# YjcQ minibinder: substitutions at the Trp76 site

Trp76 is the most distinctive residue of this site: a large, flat aromatic on a helix of the target, with Ile79, Gln80 and Asn83 on the same helix and Met1 close by. Elsewhere the site offers a greasy patch (Tyr24, Leu27, Ala28) and a scatter of acids (Asp9, Asp13, Glu16, Glu23, Glu30). The target is YjcQ, a bacterial protein, and the sequence here may be one domain of it.

Target sequence: MTNKEFILDSLIDDDEAFTQILEYFKLAAEIKISPLELKKMLNEMVEEGYLFINYAWKTERDEYPYSLTEKGRIAWNNIQNKNSNRNN

The binder is an 89-residue helical minibinder that meets the target mainly through its first helix, with help from the second.

Starting design: LTESQEFRAQRLITRIVKILRRLVPDEVIARVVKMIREAIEKNPEKYLKRLEELLKKLEEADAKSPEKALEVAKELIKEVEEMHKEEFQ

Folding the sequences together gives this model.
Amino acid sequence: MTNKEFILDSLIDDDEAFTQILEYFKLAAEIKISPLELKKMLNEMVEEGYLFINYAWKTERDEYPYSLTEKGRIAWNNIQNKNSNRNN
Amino acid sequence: LTESQEFRAQRLITRIVKILRRLVPDEVIARVVKMIREAIEKNPEKYLKRLEELLKKLEEADAKSPEKALEVAKELIKEVEEMHKEEFQ
């Protein structure tokens, strides 16, 4: 699973703020990511139209969450289908 | 592990962590994830299948109430500890 795929997985069920996504990398992934690398990657995914920042509300951590766009949800569904059909 | 098994394992772990983070301290989560990965490495299909069954139960409980989610989370943690003990003791 790539870092961008992991970010989509982190967001598919609920909106998550930056520090929550960073915690998912620390707790659920063995590969470490720096906060700067994560921020850069999230900004890229927003620019590419996979995510948006929801400024309508803040999490308990006083942060605006990221949300998947429809493009982001479709991308995740395609990734799941591709991996369920692999031979190895 | 195959690439398919690695994806399946990572997806499983992420789904478990999404629920446990609301219920137990990060130290417990980190320990459980480590034990899950070690068990899967020893016998991928056996433990992936069993953990996916436990995850389904956990997700069903989480949809009902926080109290039911915590009850099933404790069961899952205990089962993971037993899996790990069985393979590494």
């Amino acid at each position: 699973m790539t870092n961008k795929e992991f970010i989509l997985d982190s967001l598919i069920d609920d909106d998550e703020a930056f520090t929550q996504i960073l915690e998912y990398f620390k707790l659920a992934a063995e590969i470490k990511i720096s906060p700067l690398e994560l921020k850069k990657m999230l900004n890229e995914m927003v620019e590419e139209g996979y995510l948006f920042i929801n400024y309508a509300w803040k999490t308990e951590r006083d942060e605006y969450p990221y949300s998947l766009t429809e493009k982001g949800r479709i991308a995740w569904n395609n990734i799941q289908n591709k991996n369920s059909n692999r031979n190895n | 592990l195959t690439e398919s098994q690695e994806f399946r394992a990572q997806r499983l772990i992420t789904r478990i962590v999404k629920i446990l983070r609301r219920l137990v301290p990060d130290e417990v989560i980190a320990r459980v994830v480590k034990m899950i990965r070690e068990a899967i490495e020893k016998n991928p299909e056996k433990y992936l299948k069993r953990l996916e069954e436990l995850l389904k139960k956990l997700e069903e409980a989480d949809a009902k109430s926080p109290e039911k989610a915590l009850e099933v989370a404790k069961e899952l943690i205990k089962e993971v500890e037993e899996m790990h003990k069985e393979e590494f003791q």

All structures and binding calls on this page are computed; none is measured. Each round applies its substitutions to the running best, which at first is the starting design.

## Asparagine at 18, valine at 30

This round puts asparagine in place of Lys18 and valine in place of Ala30. Lys18, on the binder's first helix, forms a salt bridge with the target's Asp13, hydrogen-bonds to the backbone of Asp9 and lies against Ser10 and Tyr24. Ala30, on the second helix, has no steady contact.

The predicted grip of the Asn18/Val30 variant on the target loosens, so the running best stays. Asn18 keeps only Tyr24, with a hydrogen bond, while Val30 just grazes Leu27. A likely reason is that asparagine is shorter and uncharged, so it cannot replace lysine's pairing with an acid.

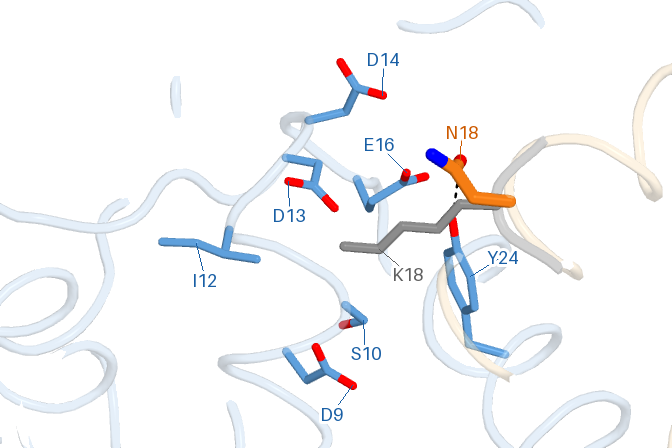
Asparagine in place of the binder's Lys18, near Asp9, Ser10, Asp13, Glu16 and Tyr24; the old side chain is gray, the new one orange and the target's residues blue. Each close-up shows one of several predicted models, with close polar atoms joined by dashes; a bond that most other predictions lack is treated as absent in the text.

## Tryptophan at 7, alanine at 14, isoleucine at 17, lysine at 21

Four first-helix residues change: tryptophan in place of Phe7, alanine in place of Thr14, isoleucine in place of Val17 and lysine in place of Arg21. Phe7 nestles among the target's Met1, Trp76, Ile79, Gln80 and Asn83. Thr14 touches Asp9, Val17 covers Tyr24, Leu27 and Ala28, and Arg21 pairs with Glu16 and bonds to Tyr24.

Predicted binding strength for this variant seems much lower than for the running best, which is kept. Trp7 loses Trp76, Ala14 hardly reaches Asp9, Ile17 loses Tyr24, and Lys21 pairs with Glu23 instead. The larger ring at 7 may fit its pocket less well, but the round cannot separate the four effects.

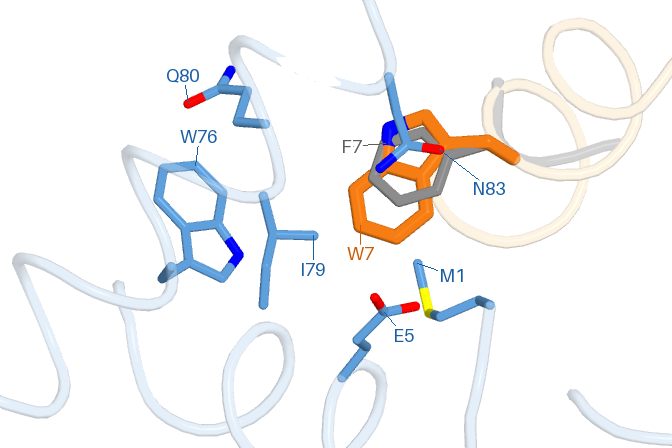
Tryptophan in place of the binder's Phe7, with Met1, Trp76, Ile79, Gln80 and Asn83 of the target.

## Leucine at 7, lysine at 11

Here leucine takes the place of Phe7 and lysine the place of Arg11. Phe7 still fills the pocket around Trp76. One turn further along, Arg11 lies against Trp76 and forms a salt bridge with the target's Asp9.

What is modeled in this case is Leu7 with Lys11, and it appears to impair predicted binding badly. The running best is unchanged. The model settles on no reliable placement, so there are no new contacts to read. Leucine is greasy but not aromatic, which may matter beside Trp76; lysine keeps the positive charge, so charge alone would not explain a loss at 11.

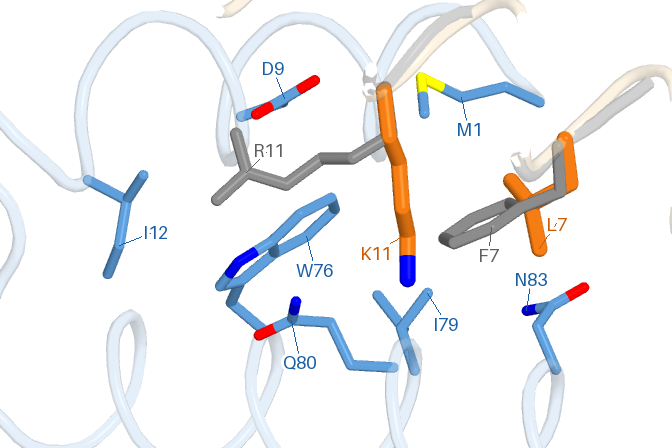
Lysine in place of Arg11 and leucine in place of Phe7, laid onto the earlier design's pose, near Met1, Asp9, Trp76 and Ile79 of the target.

## Glutamate at 10, leucine at 26 and 29

Glutamate replaces Gln10, and leucine replaces both Asp26 and Ile29. Gln10, on the first helix, touches the target's Met1 and Phe6 and hydrogen-bonds to the backbone of Ala28. Asp26 and Ile29, on the second helix, both rest on Leu27.

This variant probably binds far less strongly, by prediction, and is not carried forward. Its docking is too uncertain to give contacts. Glutamate brings a negative charge to a site already rich in acids, a plausible cost, though either leucine could share the blame.

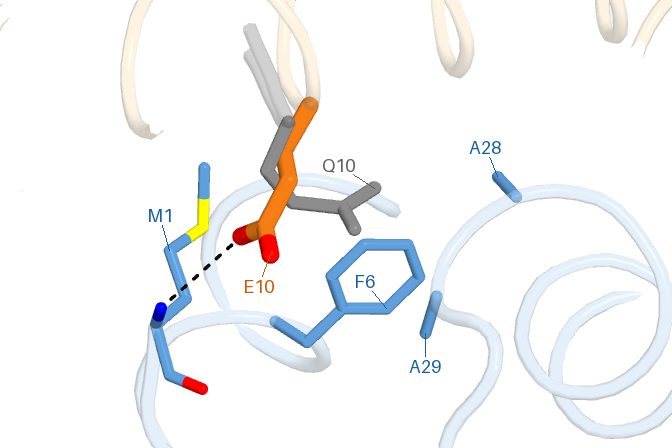
Glutamate in place of the binder's Gln10, beside Met1, Phe6, Ala28 and Ala29 of the target.

## Phenylalanine at 3, tyrosine at 7, proline at 11, leucine at 17

Phenylalanine goes in for Glu3, tyrosine for Phe7, proline for Arg11 and leucine for Val17. Glu3 forms a salt bridge with the target's Arg86. The other three are the Trp76 pocket residue, the partner of Asp9 and the residue covering Tyr24, Leu27 and Ala28.

Model output for this set: severely impaired predicted binding to the target. The running best holds, and the pose is too unsure to list contacts. Proline disrupts helices, and position 11 lies within one, so it is a strong suspect, though not an isolated one.

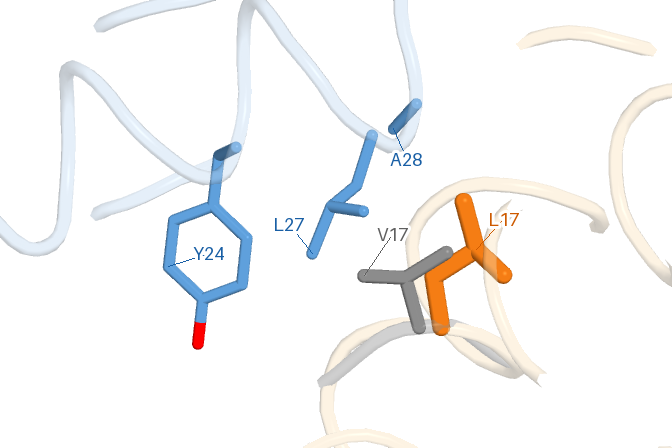
Leucine in place of the binder's Val17, laid onto the earlier design's pose, with Tyr24, Leu27 and Ala28 of the target.

## Serine at 18, aspartate at 21

Serine stands in for Lys18 and aspartate for Arg21. Both original residues are positively charged and face target acids: Lys18 pairs with Asp13, and Arg21 with Glu16. Both also touch Tyr24.

Per the model, serine at 18 with aspartate at 21 probably lowers affinity for the target by a wide margin. The running best remains in place. No dependable interface emerges. The likely reason is electrostatic: one positive charge disappears and another becomes negative, opposite an acidic stretch of the target.

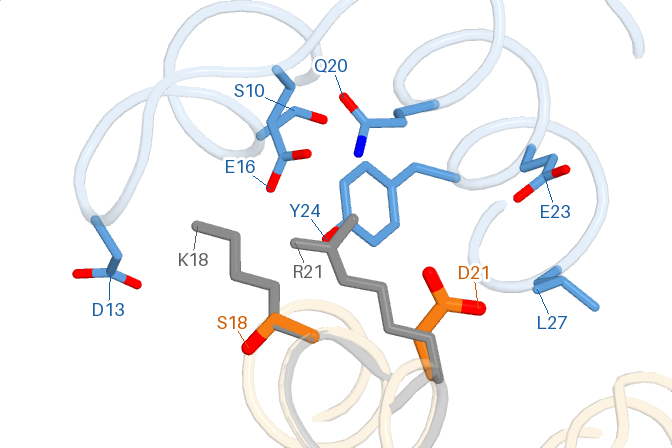
Serine in place of Lys18 and aspartate in place of Arg21, laid onto the earlier design's pose, near Asp13, Glu16, Glu23 and Tyr24 of the target.

## Tyrosine at 2 and 37, tryptophan at 17, asparagine at 18

Tyrosine replaces Thr2 and Arg37, tryptophan replaces Val17, and asparagine replaces Lys18. Thr2, in the leading loop, has no steady contact. Val17 covers the greasy patch and Lys18 pairs with Asp13. Arg37, on the second helix, forms a salt bridge with the target's Glu30 and hydrogen-bonds to the backbone of Ala28.

The predicted grip of this variant on the target loosens greatly, and the running best stays. The model cannot place it with confidence. Two positive charges are gone and a far bulkier side chain sits at 17; either could hurt, and the round does not say which does.

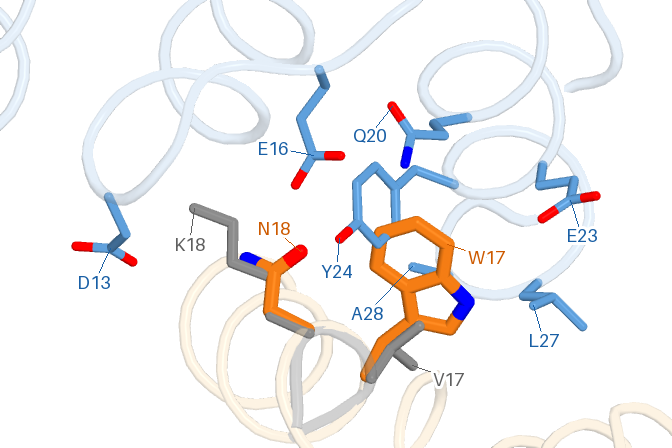
Asparagine in place of Lys18 and tryptophan in place of Val17, laid onto the earlier design's pose, near Asp13, Glu16, Tyr24, Leu27 and Ala28 of the target.

## Proline at 3, asparagine at 14, threonine at 26, valine at 39

Proline replaces Glu3, asparagine replaces Thr14, threonine replaces Asp26 and valine replaces Ala39. Glu3 pairs with the target's Arg86, Thr14 touches Asp9, and Asp26 rests on Leu27. Ala39 has no steady contact.

Predicted binding strength for this variant seems lower than for the running best, which is retained. Asn14 actually gains, reaching Phe6 and Tyr24 and hydrogen-bonding to Asp9. Thr26 still rests on Leu27, but Pro3 touches nothing steadily, and Arg21 loses Tyr24. The lost charge pair at 3 may outweigh the gain at 14.

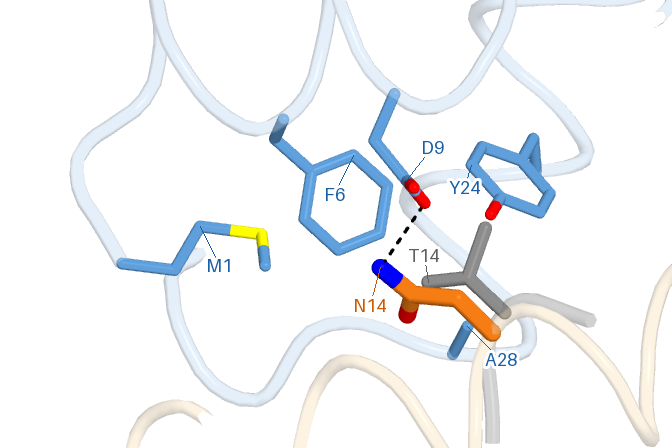
Asparagine in place of the binder's Thr14, with Met1, Phe6, Asp9, Tyr24 and Ala28 of the target.

## Tyrosine at 7, leucine at 37

Tyrosine takes over from Phe7 and leucine from Arg37. The first sits in the pocket around Trp76, and the second holds Glu30 through a salt bridge.

What is modeled in this case is Tyr7 with Leu37, and it appears to impair predicted binding to the target heavily. The running best does not move. No trustworthy contacts can be read. Tyrosine adds a polar hydroxyl to a mostly greasy contact, and leucine gives up the charge facing Glu30; the two effects remain tangled.

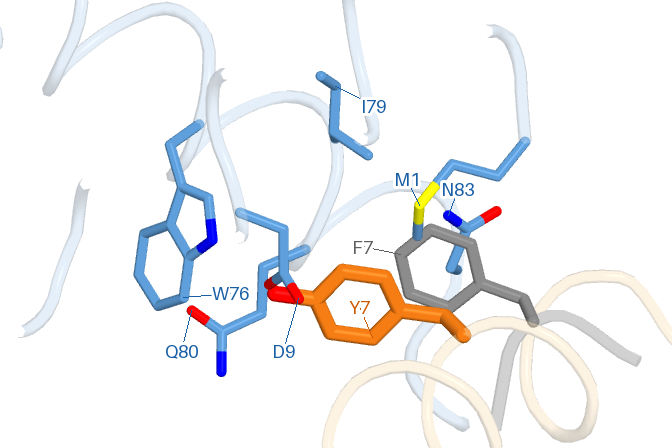
Tyrosine in place of the binder's Phe7, with Met1, Asp9, Trp76, Ile79, Gln80 and Asn83 of the target.

## Methionine at 2, tryptophan at 3, isoleucine at 11, valine at 37

Methionine replaces Thr2, tryptophan replaces Glu3, isoleucine replaces Arg11 and valine replaces Arg37. Thr2 is idle, whereas the other three each hold a salt bridge: Glu3 with the target's Arg86, Arg11 with Asp9 and Arg37 with Glu30.

The variant probably binds much less strongly, according to the prediction, and the running best is kept. Its placement is unclear. All three charged partners become greasy side chains, which cannot form salt bridges, and that loss is the simplest explanation.

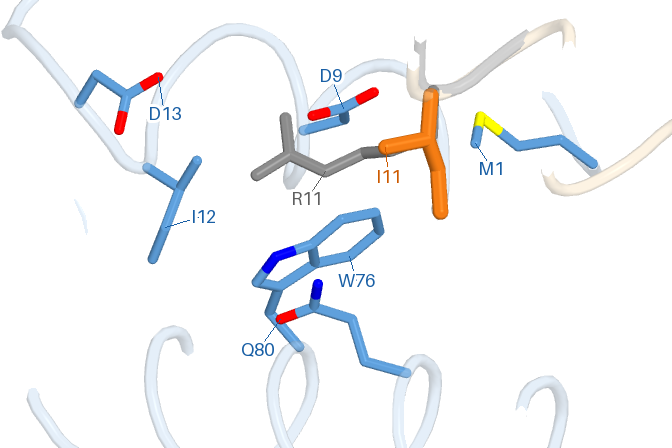
Isoleucine in place of the binder's Arg11, laid onto the earlier design's pose, near Met1, Asp9, Asp13, Trp76 and Gln80 of the target.

## Methionine at 3, lysine at 11, serine at 26

Methionine replaces Glu3, lysine replaces Arg11 and serine replaces Asp26. Their existing contacts are Arg86 for Glu3, Asp9 and Trp76 for Arg11, and Leu27 for Asp26.

Model output for this trio: greatly impaired predicted binding to the target. The running best stands. Again there is no settled interface to inspect. Methionine cannot pair with Arg86, while lysine could in principle still pair with Asp9, so the contacts leave the size of the drop unexplained.

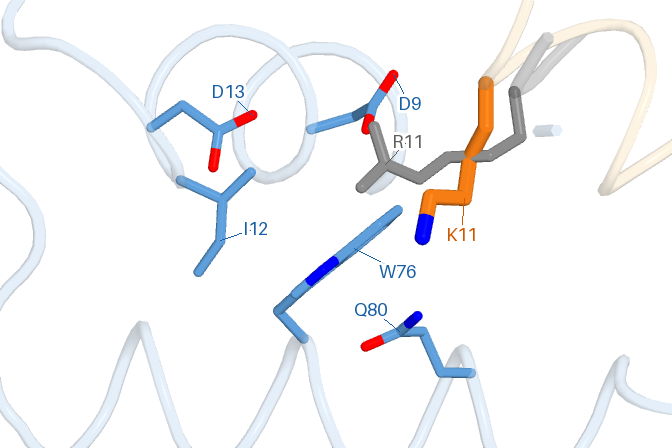
Lysine in place of the binder's Arg11, with Asp9, Ile12, Asp13, Trp76 and Gln80 of the target.

## Leucine at 14 and 88, aspartate at 43

Leucine replaces Thr14 and Phe88, and aspartate replaces Asn43. Thr14 touches only the target's Asp9. Asn43, in a loop, and Phe88, on the last helix, have no steady contact.

Per the model, this set probably boosts affinity for the target, and the variant becomes the running best. Leu14 now reaches Phe6 and Tyr24 as well as Asp9, and Gln10 gains a hydrogen bond to the backbone of Glu30. Lys18 and Arg21 lose their salt bridges with Asp13 and Glu16. Leucine's larger greasy surface plausibly suits the two aromatics, though the other substitutions may contribute.

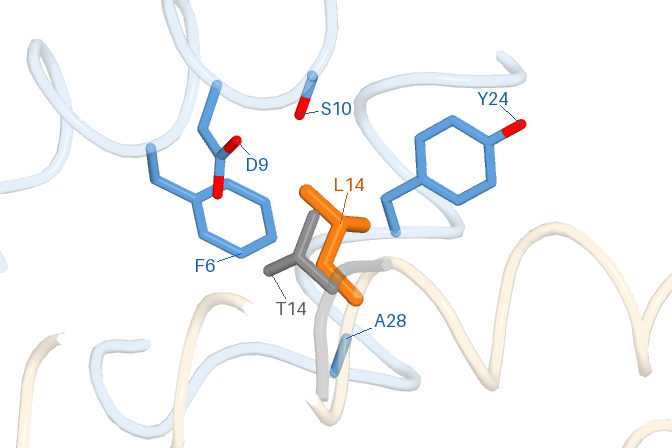
Leucine in place of the binder's Thr14, with Phe6, Asp9, Ser10, Tyr24 and Ala28 of the target.

## Proline at 3, tyrosine at 18

Proline replaces Glu3 and tyrosine replaces Lys18. In the current design Glu3 only brushes Asn83 of the target. Lys18 pairs with Glu16, hydrogen-bonds to the backbone of Ser10 and lies against Ser10 and Tyr24.

The predicted grip of the Pro3/Tyr18 variant on the target loosens sharply, leaving the running best as it was. Tyr18 keeps Tyr24 alone, and Pro3 makes only glancing contact with Asn83 and Arg86. The missing positive charge at 18 is the likely cause, since tyrosine cannot pair with Glu16.

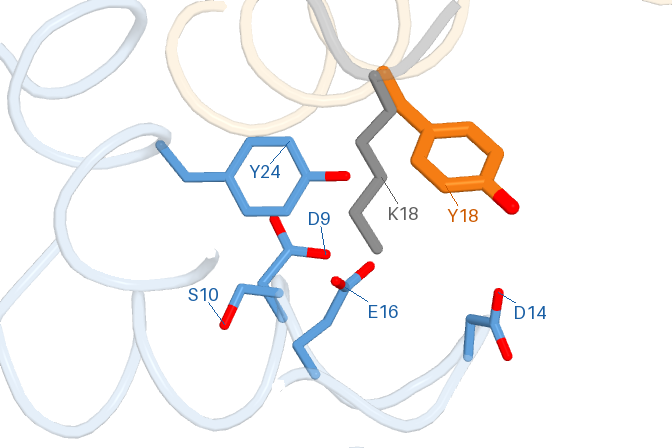
Tyrosine in place of the binder's Lys18, with Asp9, Ser10, Asp14, Glu16 and Tyr24 of the target.

## Valine at 21, serine at 26

Valine replaces Arg21 and serine replaces Asp26. Arg21 now pairs with the target's Glu23 and lies on Tyr24 and Leu27, but it also sits close to Arg61, which carries the same charge. Asp26 rests on Leu27.

Predicted binding strength for the Val21/Ser26 variant seems higher than for the running best, and it takes over that place. The new contacts are thinner: Val21 skims Glu23, Tyr24 and Leu27, and Ser26 skims Leu27. Relief from the like charge of Arg61 may help, but the contacts alone do not account for the gain.

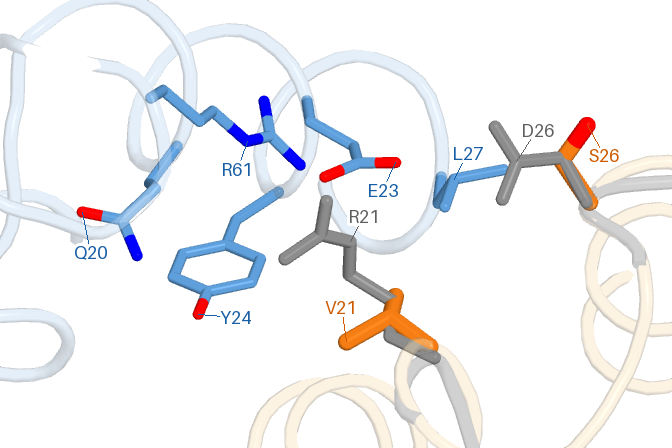
Valine in place of Arg21 and serine in place of Asp26, with Gln20, Glu23, Tyr24, Leu27 and Arg61 of the target.

## Asparagine at 2 and 47, serine at 10, lysine at 50

Asparagine replaces Thr2 and Tyr47, serine replaces Gln10, and lysine replaces Arg50. Gln10 touches the target's Met1 and Phe6 and hydrogen-bonds to the backbones of Ala28 and Glu30. The other three, including the pair on the third helix, have no steady contact.

What is modeled in this case is the four-part set, and it appears to enhance predicted binding to the target. It becomes the running best. Ser10 keeps only Met1, while Lys18 regains Ser10 of the target. With more contact lost than won at the changed positions, the interface does not explain the improvement.

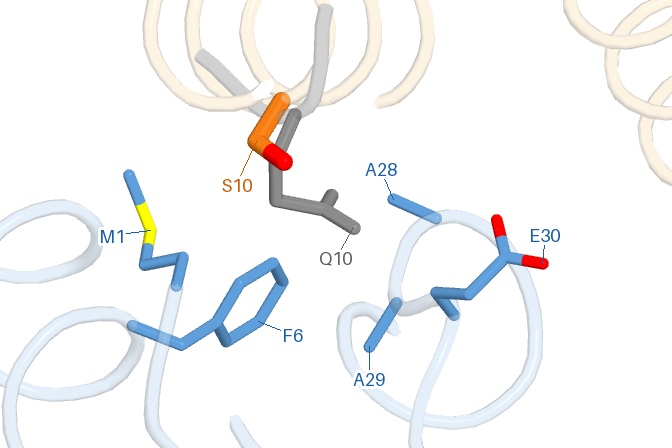
Serine in place of the binder's Gln10, with Met1, Phe6, Ala28, Ala29 and Glu30 of the target.

## Aspartate at 4, serine at 14, histidine at 37

Aspartate replaces Ser4, serine replaces Leu14 and histidine replaces Arg37. Ser4 hydrogen-bonds to the backbone of the target's Asn83. Leu14 covers Phe6, Asp9, Ser10 and Tyr24, and Arg37 pairs with Glu30.

The variant probably binds far less strongly, as predicted, so the running best is kept. No firm pose remains to compare. Serine is too small and polar to replace leucine's greasy cover, and histidine is a weaker positive partner than arginine; the round does not rank these losses.

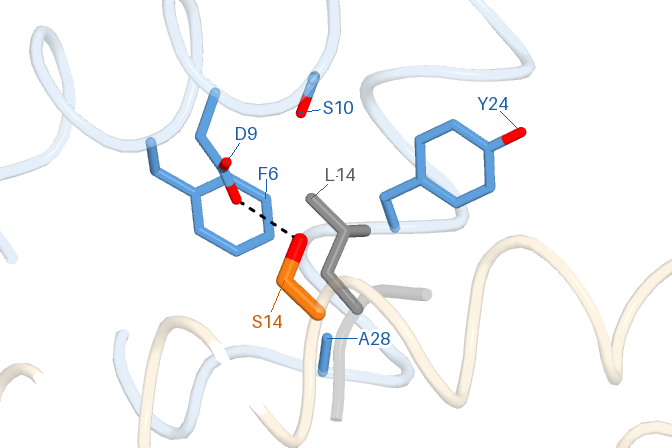
Serine in place of the binder's Leu14, with Phe6, Asp9, Ser10, Tyr24 and Ala28 of the target.

## The overall best

The overall best is the design carrying leucine at 14 and 88, aspartate at 43, valine at 21, serine at 26 and 10, asparagine at 2 and 47, and lysine at 50. It is predicted to bind far better than the starting design, with a confidently modeled interface.

Overall best design: LNESQEFRASRLILRIVKILVRLVPSEVIARVVKMIREAIEKDPEKNLKKLEELLKKLEEADAKSPEKALEVAKELIKEVEEMHKEELQ

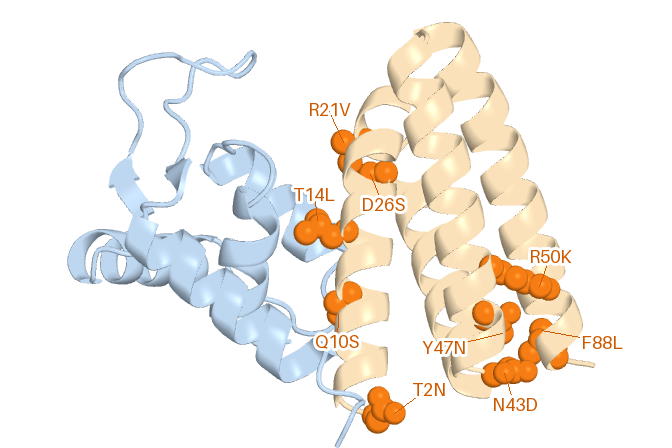
The whole final complex, with the target in pale blue, the binder in pale orange and the side chains that differ from the start as orange spheres.

## What this target wants from a binder

The predictions favor a first helix that alternates greasy and positive side chains. Phenylalanine at 7 serves the Trp76 pocket; tryptophan, leucine and tyrosine all fare much worse there, though always alongside other changes. Leucine at 14 suits Phe6 and Tyr24 better than smaller or more polar choices appear to. Valine at 17 covers Leu27 and Ala28, and no larger greasy replacement appears in a successful round.

Positive charge matters at 11, 18 and 37, opposite Asp9, Glu16 and Glu30. At 11, even lysine appears only in failed rounds, so arginine is the safer choice. Lysine at 18 has the clearest support: every replacement tried coincides with weaker predicted binding. Position 21 is different, since valine is accepted near Arg61, while aspartate there coincides with a large loss.

Avoid adding negative charge where the first helix faces the target's acids, and avoid proline within that helix. Treat serine at 10 and 26 as tolerated rather than proven helpful: serine at 26 appears in both a failed and a successful round, and neither position was tested alone.